Client: The target is an RNase H type-1 domain-containing protein, with this sequence: MQKIKTYTDGASRGNPGPSGIGALLFDEQDEKITQDFRYIGECTNNEAEYRALLLALDLAYDVTTEQVECFLDSELLVRQLNGQYSLKSEKLAKFYQEVKNRMMRFSTVTFTHVPREHPKLSMADKLANRAINEAKPTKGQVQS

The starting minibinder is: MTVEEVKKEAVEFLEKLSGKEKEELEKDVEEAVEIFKESGDFSESMIRNVAELFLLDVDNATEEQFETLKSFFKKLAKLVQ

Backbone model:
């Protein structure tokens, strides 16, 4: 597969708070290749966004070593990854470096901001929130 | 209030909260203002993410302190919009 597209979102319910990540992968014909979601514990939204991207890049490596277009809802994260904003946190610097290391697996990796209203971004948001919802006991759930 | 007055208040708030050097915080707040201007993203999501960045290394930041910081960046975003 020559080029794939990833759509990722991180959700956090507090600062920090319960957090989930969602990732979807599509081919050049916009056919879905795979998706995943995970509860990641107590995180900030910025950390969740980085970890969602890391999940997508790990999934991408099973599919291609060529081109990966990454679409994200975080303008801040896109600018950090494109060198257009200085990273100030040691915690985020770790995740930034992990992204850079994973980029070495591919011929090309690009990062583009898309708004939340984008259908595939909305799907990633739903996956991230599903991860949080499934990790928490629901009202009426009586099992340990 | 002017952009410079709001930046000054945000830096003073962050200095008390984090204990970081005022000059460092001034640079960081200025860069955040520039990112609003350059991106053209003034959304609540962008404001939240910018505010969170300043609190990532601050232990025990309260929800009230986070809301206060968001209000500073909301004002800054509006003033440079």
């Amino acid at each position: 597969m020559q080029k794939i597209k990833t759509y990722t979102d991180g959700a956090s319910r507090g600062n920090p708070g319960p957090s989930g990540i969602g990732a979807l992968l599509f081919d050049e014909q916009d056919e879905k290749i795979t998706q995943d979601f995970r509860y990641i514990g107590e995180c900030t939204n910025n950390e969740a966004e980085y970890r969602a991207l890391l999940l997508a890049l790990d999934l991408a490596y099973d599919v291609t070593t060529e081109q990966v277009e990454c679409f994200l809802d975080s303008e801040l994260l896109v600018r950090q990854l494109n060198g257009q904003y200085s990273l100030k946190s040691e915690k985020l610097a770790k995740f930034y470096q992990e992204v850079k290391n994973r980029m070495m697996r591919f011929s090309t990796v690009t990062f583009t901001h898309v708004p939340r209203e984008h259908p595939k971004l909305s799907m990633a948001d739903k996956l991230a929130n599903r991860a949080i919802n499934e990790a928490k006991p629901t009202k009426g759930q009586v099992q340990s | 209030m002017t952009v410079e007055e709001v930046k000054k208040e945000a830096v003073e708030f962050l200095e008390k909260l984090s204990g970081k050097e005022k000059e460092e915080l001034e640079k960081d707040v200025e860069e955040a203002v520039e990112i609003f201007k350059e991106s053209g993203d003034f959304s609540e999501s962008m404001i939240r993410n910018v505010a969170e960045l300043f609190l990532l290394d601050v232990d025990n930041a309260t929800e009230e302190q986070f809301e206060t910081l968001k209000s500073f960046f909301k004002k800054l975003a509006k003033l440079v919009q």

Consultant: However plausible they seem, the structures and binding effects here are all computed, not measured.

Client: How does predicted affinity change with Ser39Thr+Asn49His in the binder?

Consultant: It falls. Ser39 rests against the target's Glu75, while Asn49 hydrogen-bonds to the target's Asn45 and, through its own backbone, Asn46. A histidine ring may fit poorly there, but the mutant cannot be placed reliably, and either substitution could be responsible.

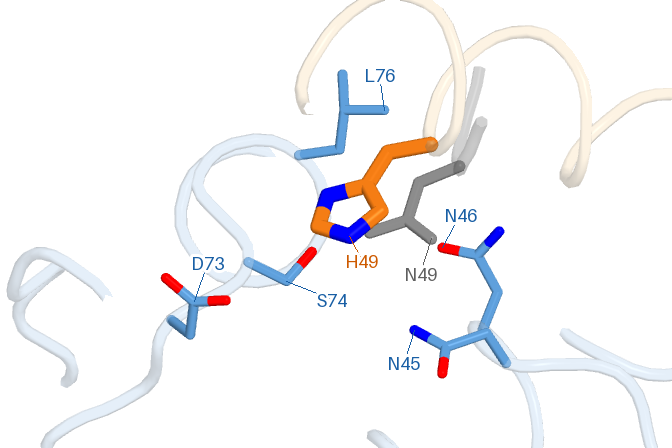
Asn49His near target Asn45, Asn46 and Leu76, with the old side chain gray, the new one orange and target residues blue. Throughout, dashed lines are the polar contacts of just the one model drawn; the text follows the consensus of the predictions, so the two can differ.

Client: Is Glu52Met+Phe66Trp predicted to bind less well than the starting design?

Consultant: Yes, less well. The binder's Glu52 hydrogen-bonds to the target backbone at Asn45 and Asn46 and to the Asn46 side chain, while its Phe66 touches target Asn15. The mutant's contacts are uncertain. Methionine cannot reproduce a carboxylate's bonding, a likely cost, though the larger tryptophan may contribute.

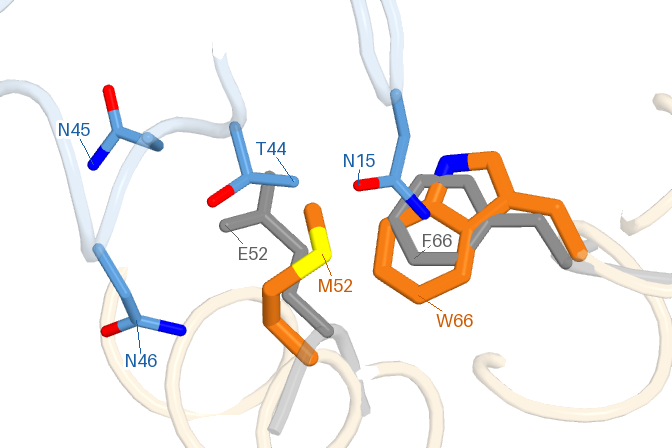
Glu52Met+Phe66Trp laid onto the earlier design's pose, beside target Asn15, Thr44, Asn45 and Asn46.

Client: How's modelled binding affected by Ala32Pro+Asp41Tyr?

Consultant: Positively, so both are carried forward. Proline sits against the target's Tyr85, which alanine only grazes. Tyrosine hardly reaches the target's Glu75, but removes a negative charge beside it. Either change might help, despite losses elsewhere that include the salt bridge from binder Glu31 to target Lys88.

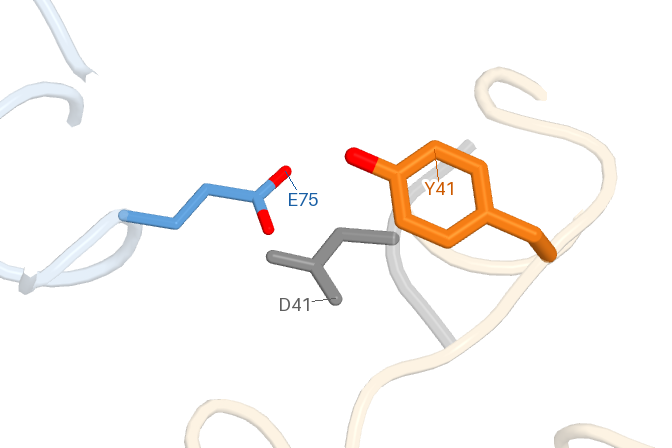
Asp41Tyr near target Glu75, with the old binder laid onto the new pose.

Client: What happens to affinity when Glu38Ser+Leu53Ile is introduced?

Consultant: Predicted affinity falls. Glu38 forms a salt bridge with target Arg79, and Leu53 lies against target Leu76 and Tyr85. Serine lacks the charge and isoleucine branches closer to the backbone. Either could matter, but no dependable arrangement emerges for the mutant.

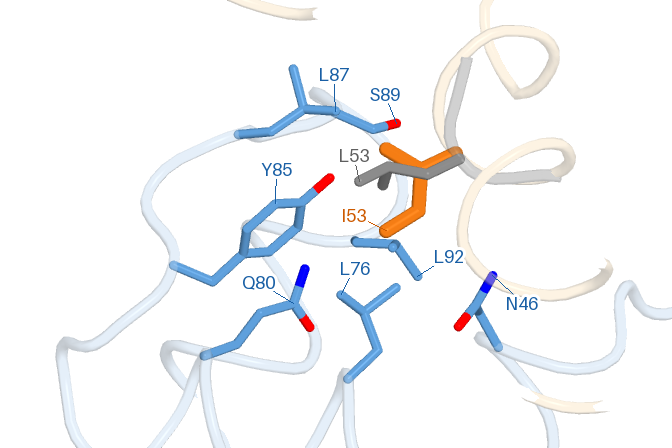
Leu53Ile among target Leu76, Gln80, Tyr85 and Leu92.

Client: Does Asp57Leu retain less affinity than the best design so far?

Consultant: Yes, far less is predicted. Asp57, in a binder loop, only brushes target Ser89, and the mutant has no trustworthy placement, so contacts don't explain the size of the loss. Perhaps this spot needs a polar side chain.

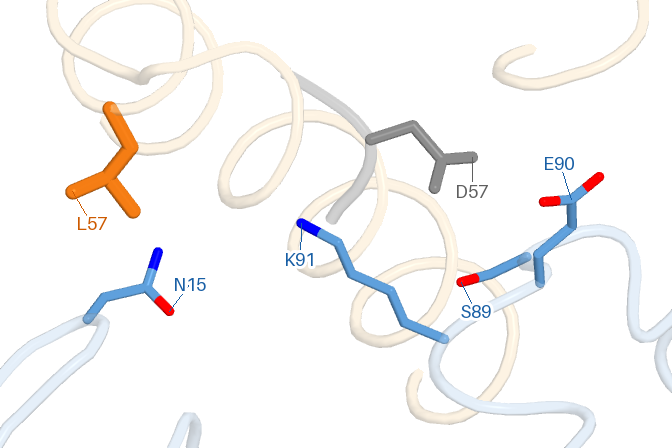
Asp57Leu laid onto the earlier design's pose, near target Ser89, Glu90 and Lys91.

Client: Where does Leu53Ile+Leu56Lys stand relative to the best design so far?

Consultant: Far behind in predicted binding. Both leucines are on the binder's third helix, where Leu56 nestles against target Thr44, Ser89 and Leu92. Lysine would bring charge into that snug site, near target Lys91. That is only a guess, since the new geometry is unresolved and Leu53Ile comes along too.

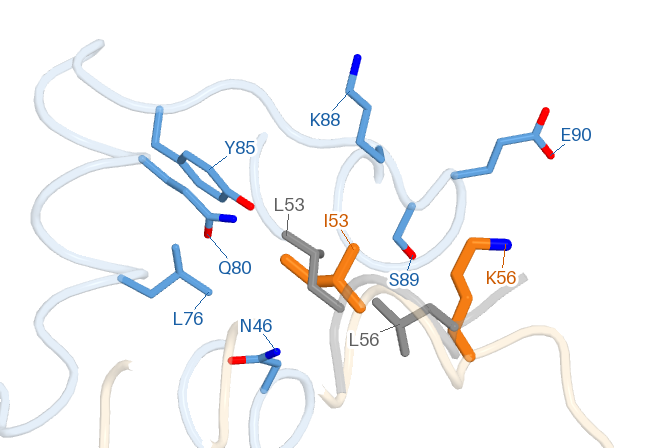
Leu53Ile+Leu56Lys with target Leu76, Tyr85, Lys88 and Ser89.

Client: Describe the change in predicted affinity from Leu53Asp.

Consultant: It rises sharply, and the substitution is kept. Leucine's contacts with target Leu76 and Tyr85 give way to hydrogen bonds with target Gln80 and the backbone of Lys88. The binder's Asp28 and Phe54 also settle against Lys88, whose salt bridge switches from Asp28 to Glu31. A seemingly hydrophobic site apparently offers polar partners that leucine cannot use.

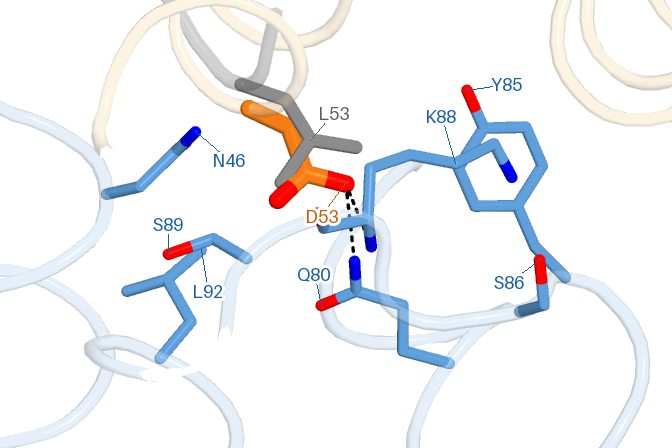
Leu53Asp with target Gln80, Tyr85, Lys88 and Ser89.

Client: Does Met1Gln bind less well than the best design so far?

Consultant: No, about as well in the prediction. Neither residue makes lasting contact with the target from the binder's N-terminus, and methionine stays.

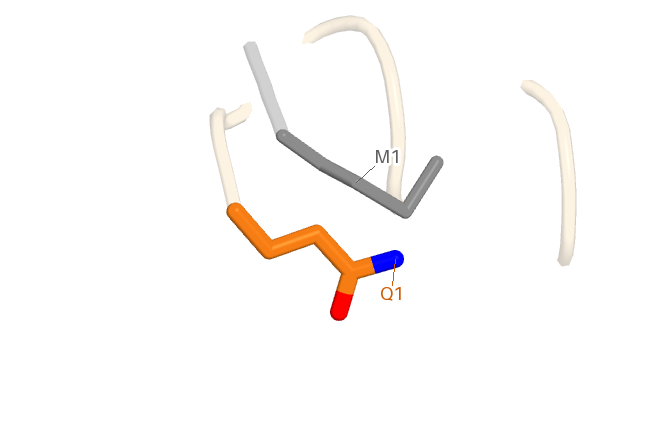
Met1Gln, with no target residue close enough to draw.

Client: How's binding affected by Pro32Ala+Ile35Leu?

Consultant: It is predicted to improve, making this the best design so far. On the binder's second helix, the restored alanine eases away from target Tyr85, while Leu35 covers target Arg79 and Tyr85 as isoleucine does. New hydrogen bonds link binder Ser39 to target Glu75 and binder Asp53 to the backbone of target Ser89. Some packing is lost elsewhere, but the binder may sit better overall.

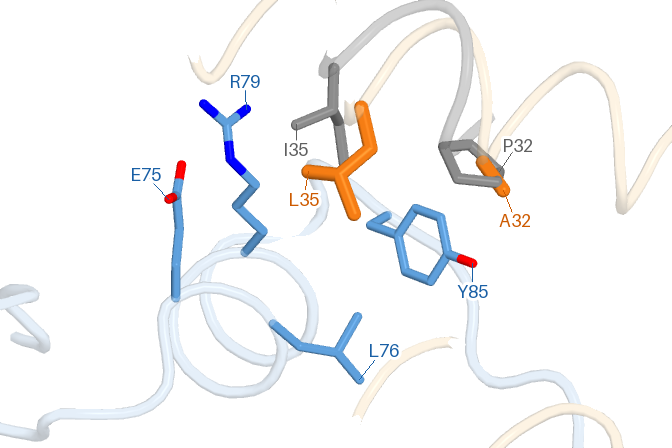
Pro32Ala+Ile35Leu beside target Glu75, Leu76, Arg79 and Tyr85.

Client: What happens to affinity with Ala32Leu+Asp53His?

Consultant: Computed affinity falls. Leu32, like alanine, scarcely meets target Tyr85. His53 keeps the bond to the target's Lys88 backbone and touches Leu76, but gives up the bonds to Gln80 and the Ser89 backbone. The added packing probably fails to repay that loss.

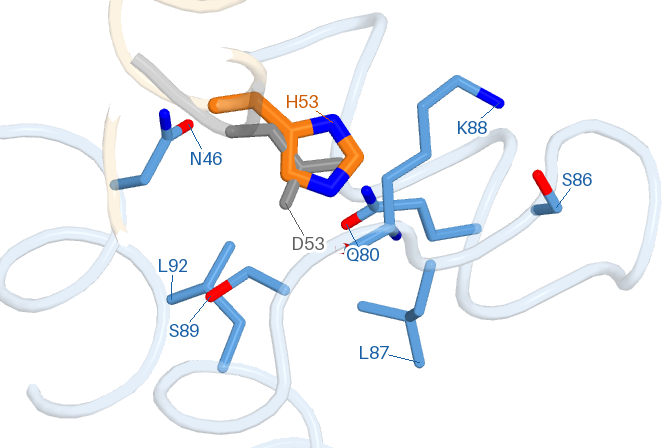
Asp53His near target Gln80, Leu87, Lys88 and Ser89.

Client: Does Tyr41Asp+Asn49Asp+Glu67Asn retain less affinity than the best design so far?

Consultant: No, it is expected to hold more, and all three are adopted. Asp49 keeps asparagine's bonds to target Asn45 and Asn46 but loses the one to Ser74. Asp41 puts a negative charge back near target Glu75, and binder position 67 makes no steady contact either way. Binder Glu52 gains a hydrogen bond to target Thr44, which may help, but the contacts don't single out a cause.

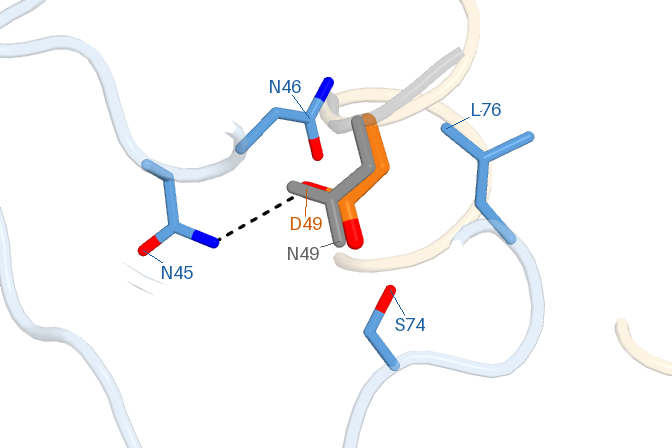
Asn49Asp beside target Asn45, Asn46, Ser74 and Leu76.

Client: Where does Arg48Gln+Glu52Lys stand against that design?

Consultant: Far behind in modelled binding. Gln48 loses arginine's contact with target Asn45. Lys52 merely skims the patch where glutamate hydrogen-bonds to target Thr44, Asn45 and Asn46. Backbone NH groups need an acceptor, which lysine's side chain lacks, so I suspect the charge reversal, although it isn't isolated.

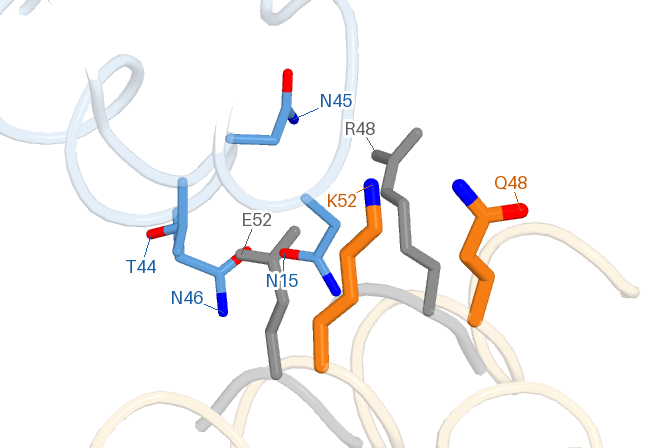
Arg48Gln+Glu52Lys with target Asn15, Thr44, Asn45 and Asn46.

Client: Describe how predicted affinity responds to Glu52His+Asp53Glu+Phe54Gly.

Consultant: It falls steeply. His52 bonds to target Asn15 but abandons the network from Thr44 to Asn46. Glu53 keeps most of aspartate's contacts, missing the target's Ser89 backbone. Gly54 loses phenylalanine's contact with target Lys88 and may loosen the binder's helix. The damage could be shared.

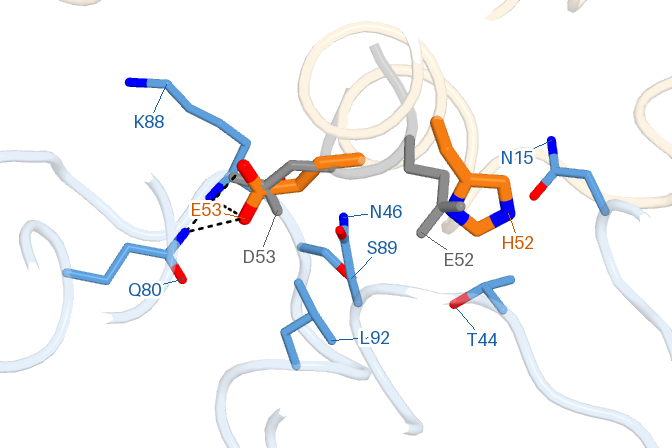
Glu52His+Asp53Glu with target Asn15, Asn46, Gln80 and Lys88.

Client: Does Asp53Glu+Asp57His bind less well than the best design so far?

Consultant: Yes, much less well, by prediction. Glu53 preserves aspartate's hydrogen bonds, which points suspicion at His57. In the best design so far, Asp57 bonds to target Ser89 and the backbone of Glu90 and Lys91, whereas histidine hardly reaches that stretch. A cost from the longer Glu53 remains possible.

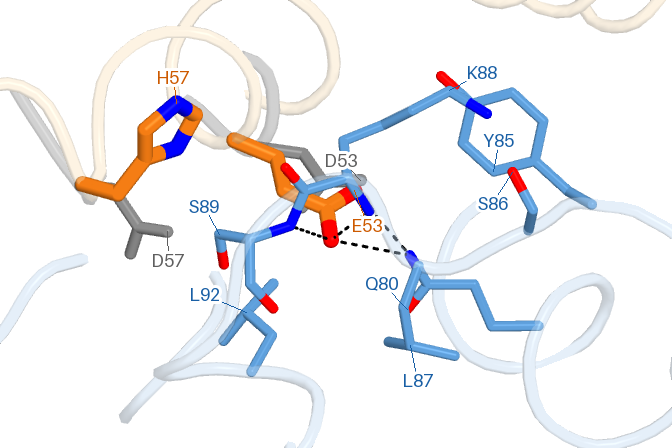
Asp53Glu+Asp57His near target Gln80, Lys88, Ser89 and Leu92.

Client: How's predicted binding affected by Asp28Glu?

Consultant: It isn't, really, so Asp28 stays. Glutamate still leans on target Lys88 but loses the salt bridge. That bridge seems dispensable, perhaps because binder Glu31 also pairs with the lysine.

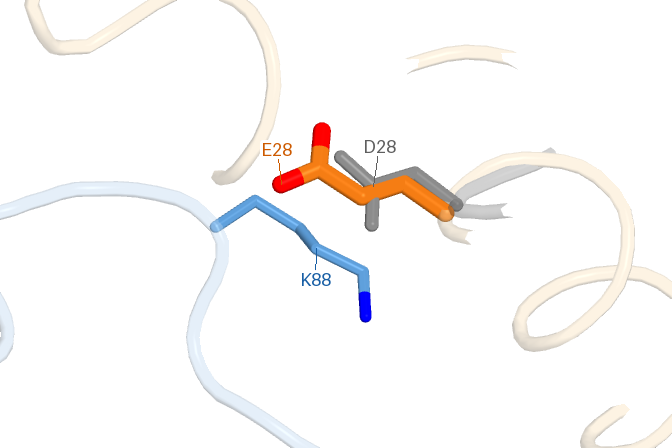
Asp28Glu beside target Lys88.

Client: What happens to affinity when Ala32Gly+Phe66Tyr goes in?

Consultant: Expected affinity falls. Tyr66 keeps the ring against target Asn15 and adds a hydrogen bond, while Gly32, like alanine, only grazes target Tyr85. Elsewhere, binder Asp53 loses its bond to the target's Ser89 backbone. Glycine may destabilize the second helix, but its effect can't be separated from tyrosine's.

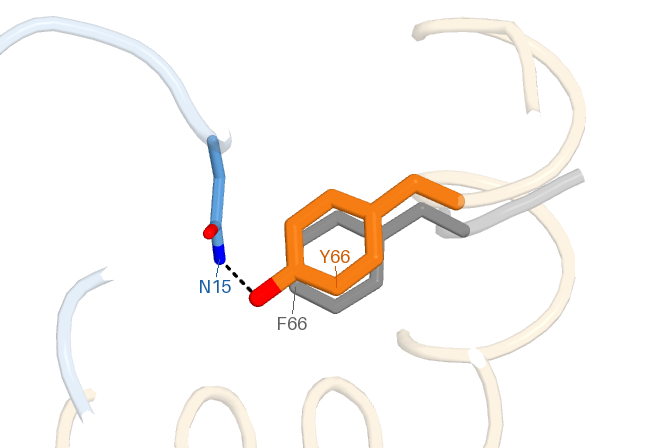
Phe66Tyr beside target Asn15.

Client: Does Asp53Ser retain less affinity than the best design so far?

Consultant: Yes, it is predicted to retain far less. Serine loses the hydrogen bonds to target Gln80 and the backbone of Lys88 and Ser89, and nearby binder residues lose packing too. Polarity alone seems insufficient without aspartate's reach and charge.

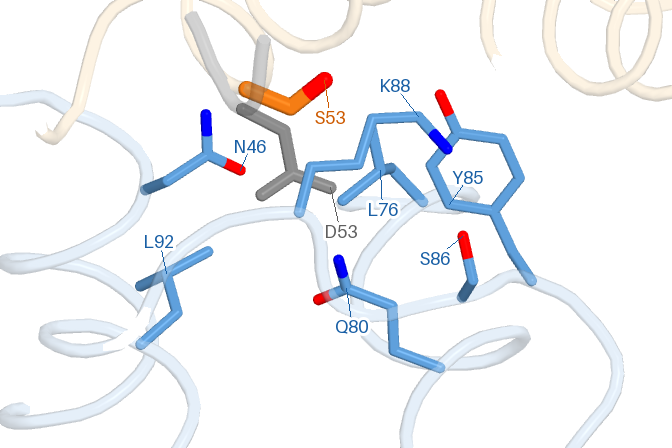
Asp53Ser among target Asn46, Leu76, Gln80, Tyr85 and Lys88.

Client: Which design is best overall?

Consultant: The one carrying Ile35Leu+Asn49Asp+Leu53Asp+Glu67Asn, with positions 32 and 41 back at their original residues. It is predicted to bind far better than the start, with a confidently modelled interface.

Its sequence is: MTVEEVKKEAVEFLEKLSGKEKEELEKDVEEAVELFKESGDFSESMIRDVAEDFLLDVDNATEEQFNTLKSFFKKLAKLVQ

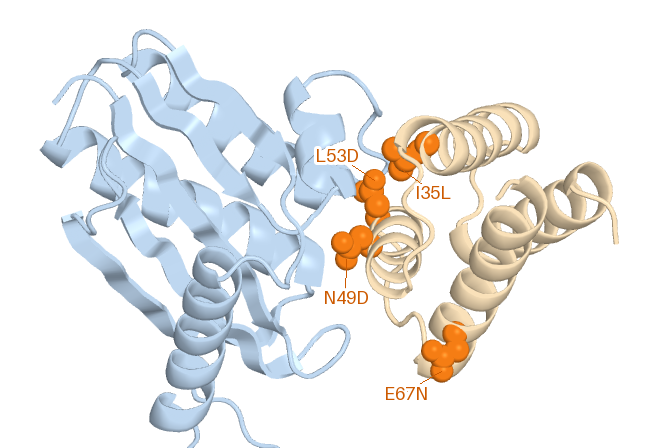
The final complex, with the target pale blue, the binder pale orange and side chains that differ from the start as orange spheres.

Client: So what does this target want from a binder?

Consultant: The predictions favor carboxylates that accept hydrogen bonds from the target's backbone and polar side chains. The clearest case is binder Asp53, facing target Gln80, Lys88 and Ser89, which far outperforms leucine and serine in single substitutions. Binder Glu52 appears to serve target Thr44 to Asn46 similarly, though it is never changed alone, and binder Asp57 serves target Ser89 to Lys91.

Around these, the favored design has Leu35 against target Arg79 and Tyr85, Leu56 against target Leu92, Asp49 beside target Asn45, Phe66 on target Asn15, and acidic residues near target Lys88. The individual evidence for those is weaker.

The predictions argue against leucine or serine at binder position 53 and leucine at 57. Less directly, they discourage replacing Glu52, lengthening Asp53, putting lysine at 56 or histidine at 57, and adding glycine to the helices.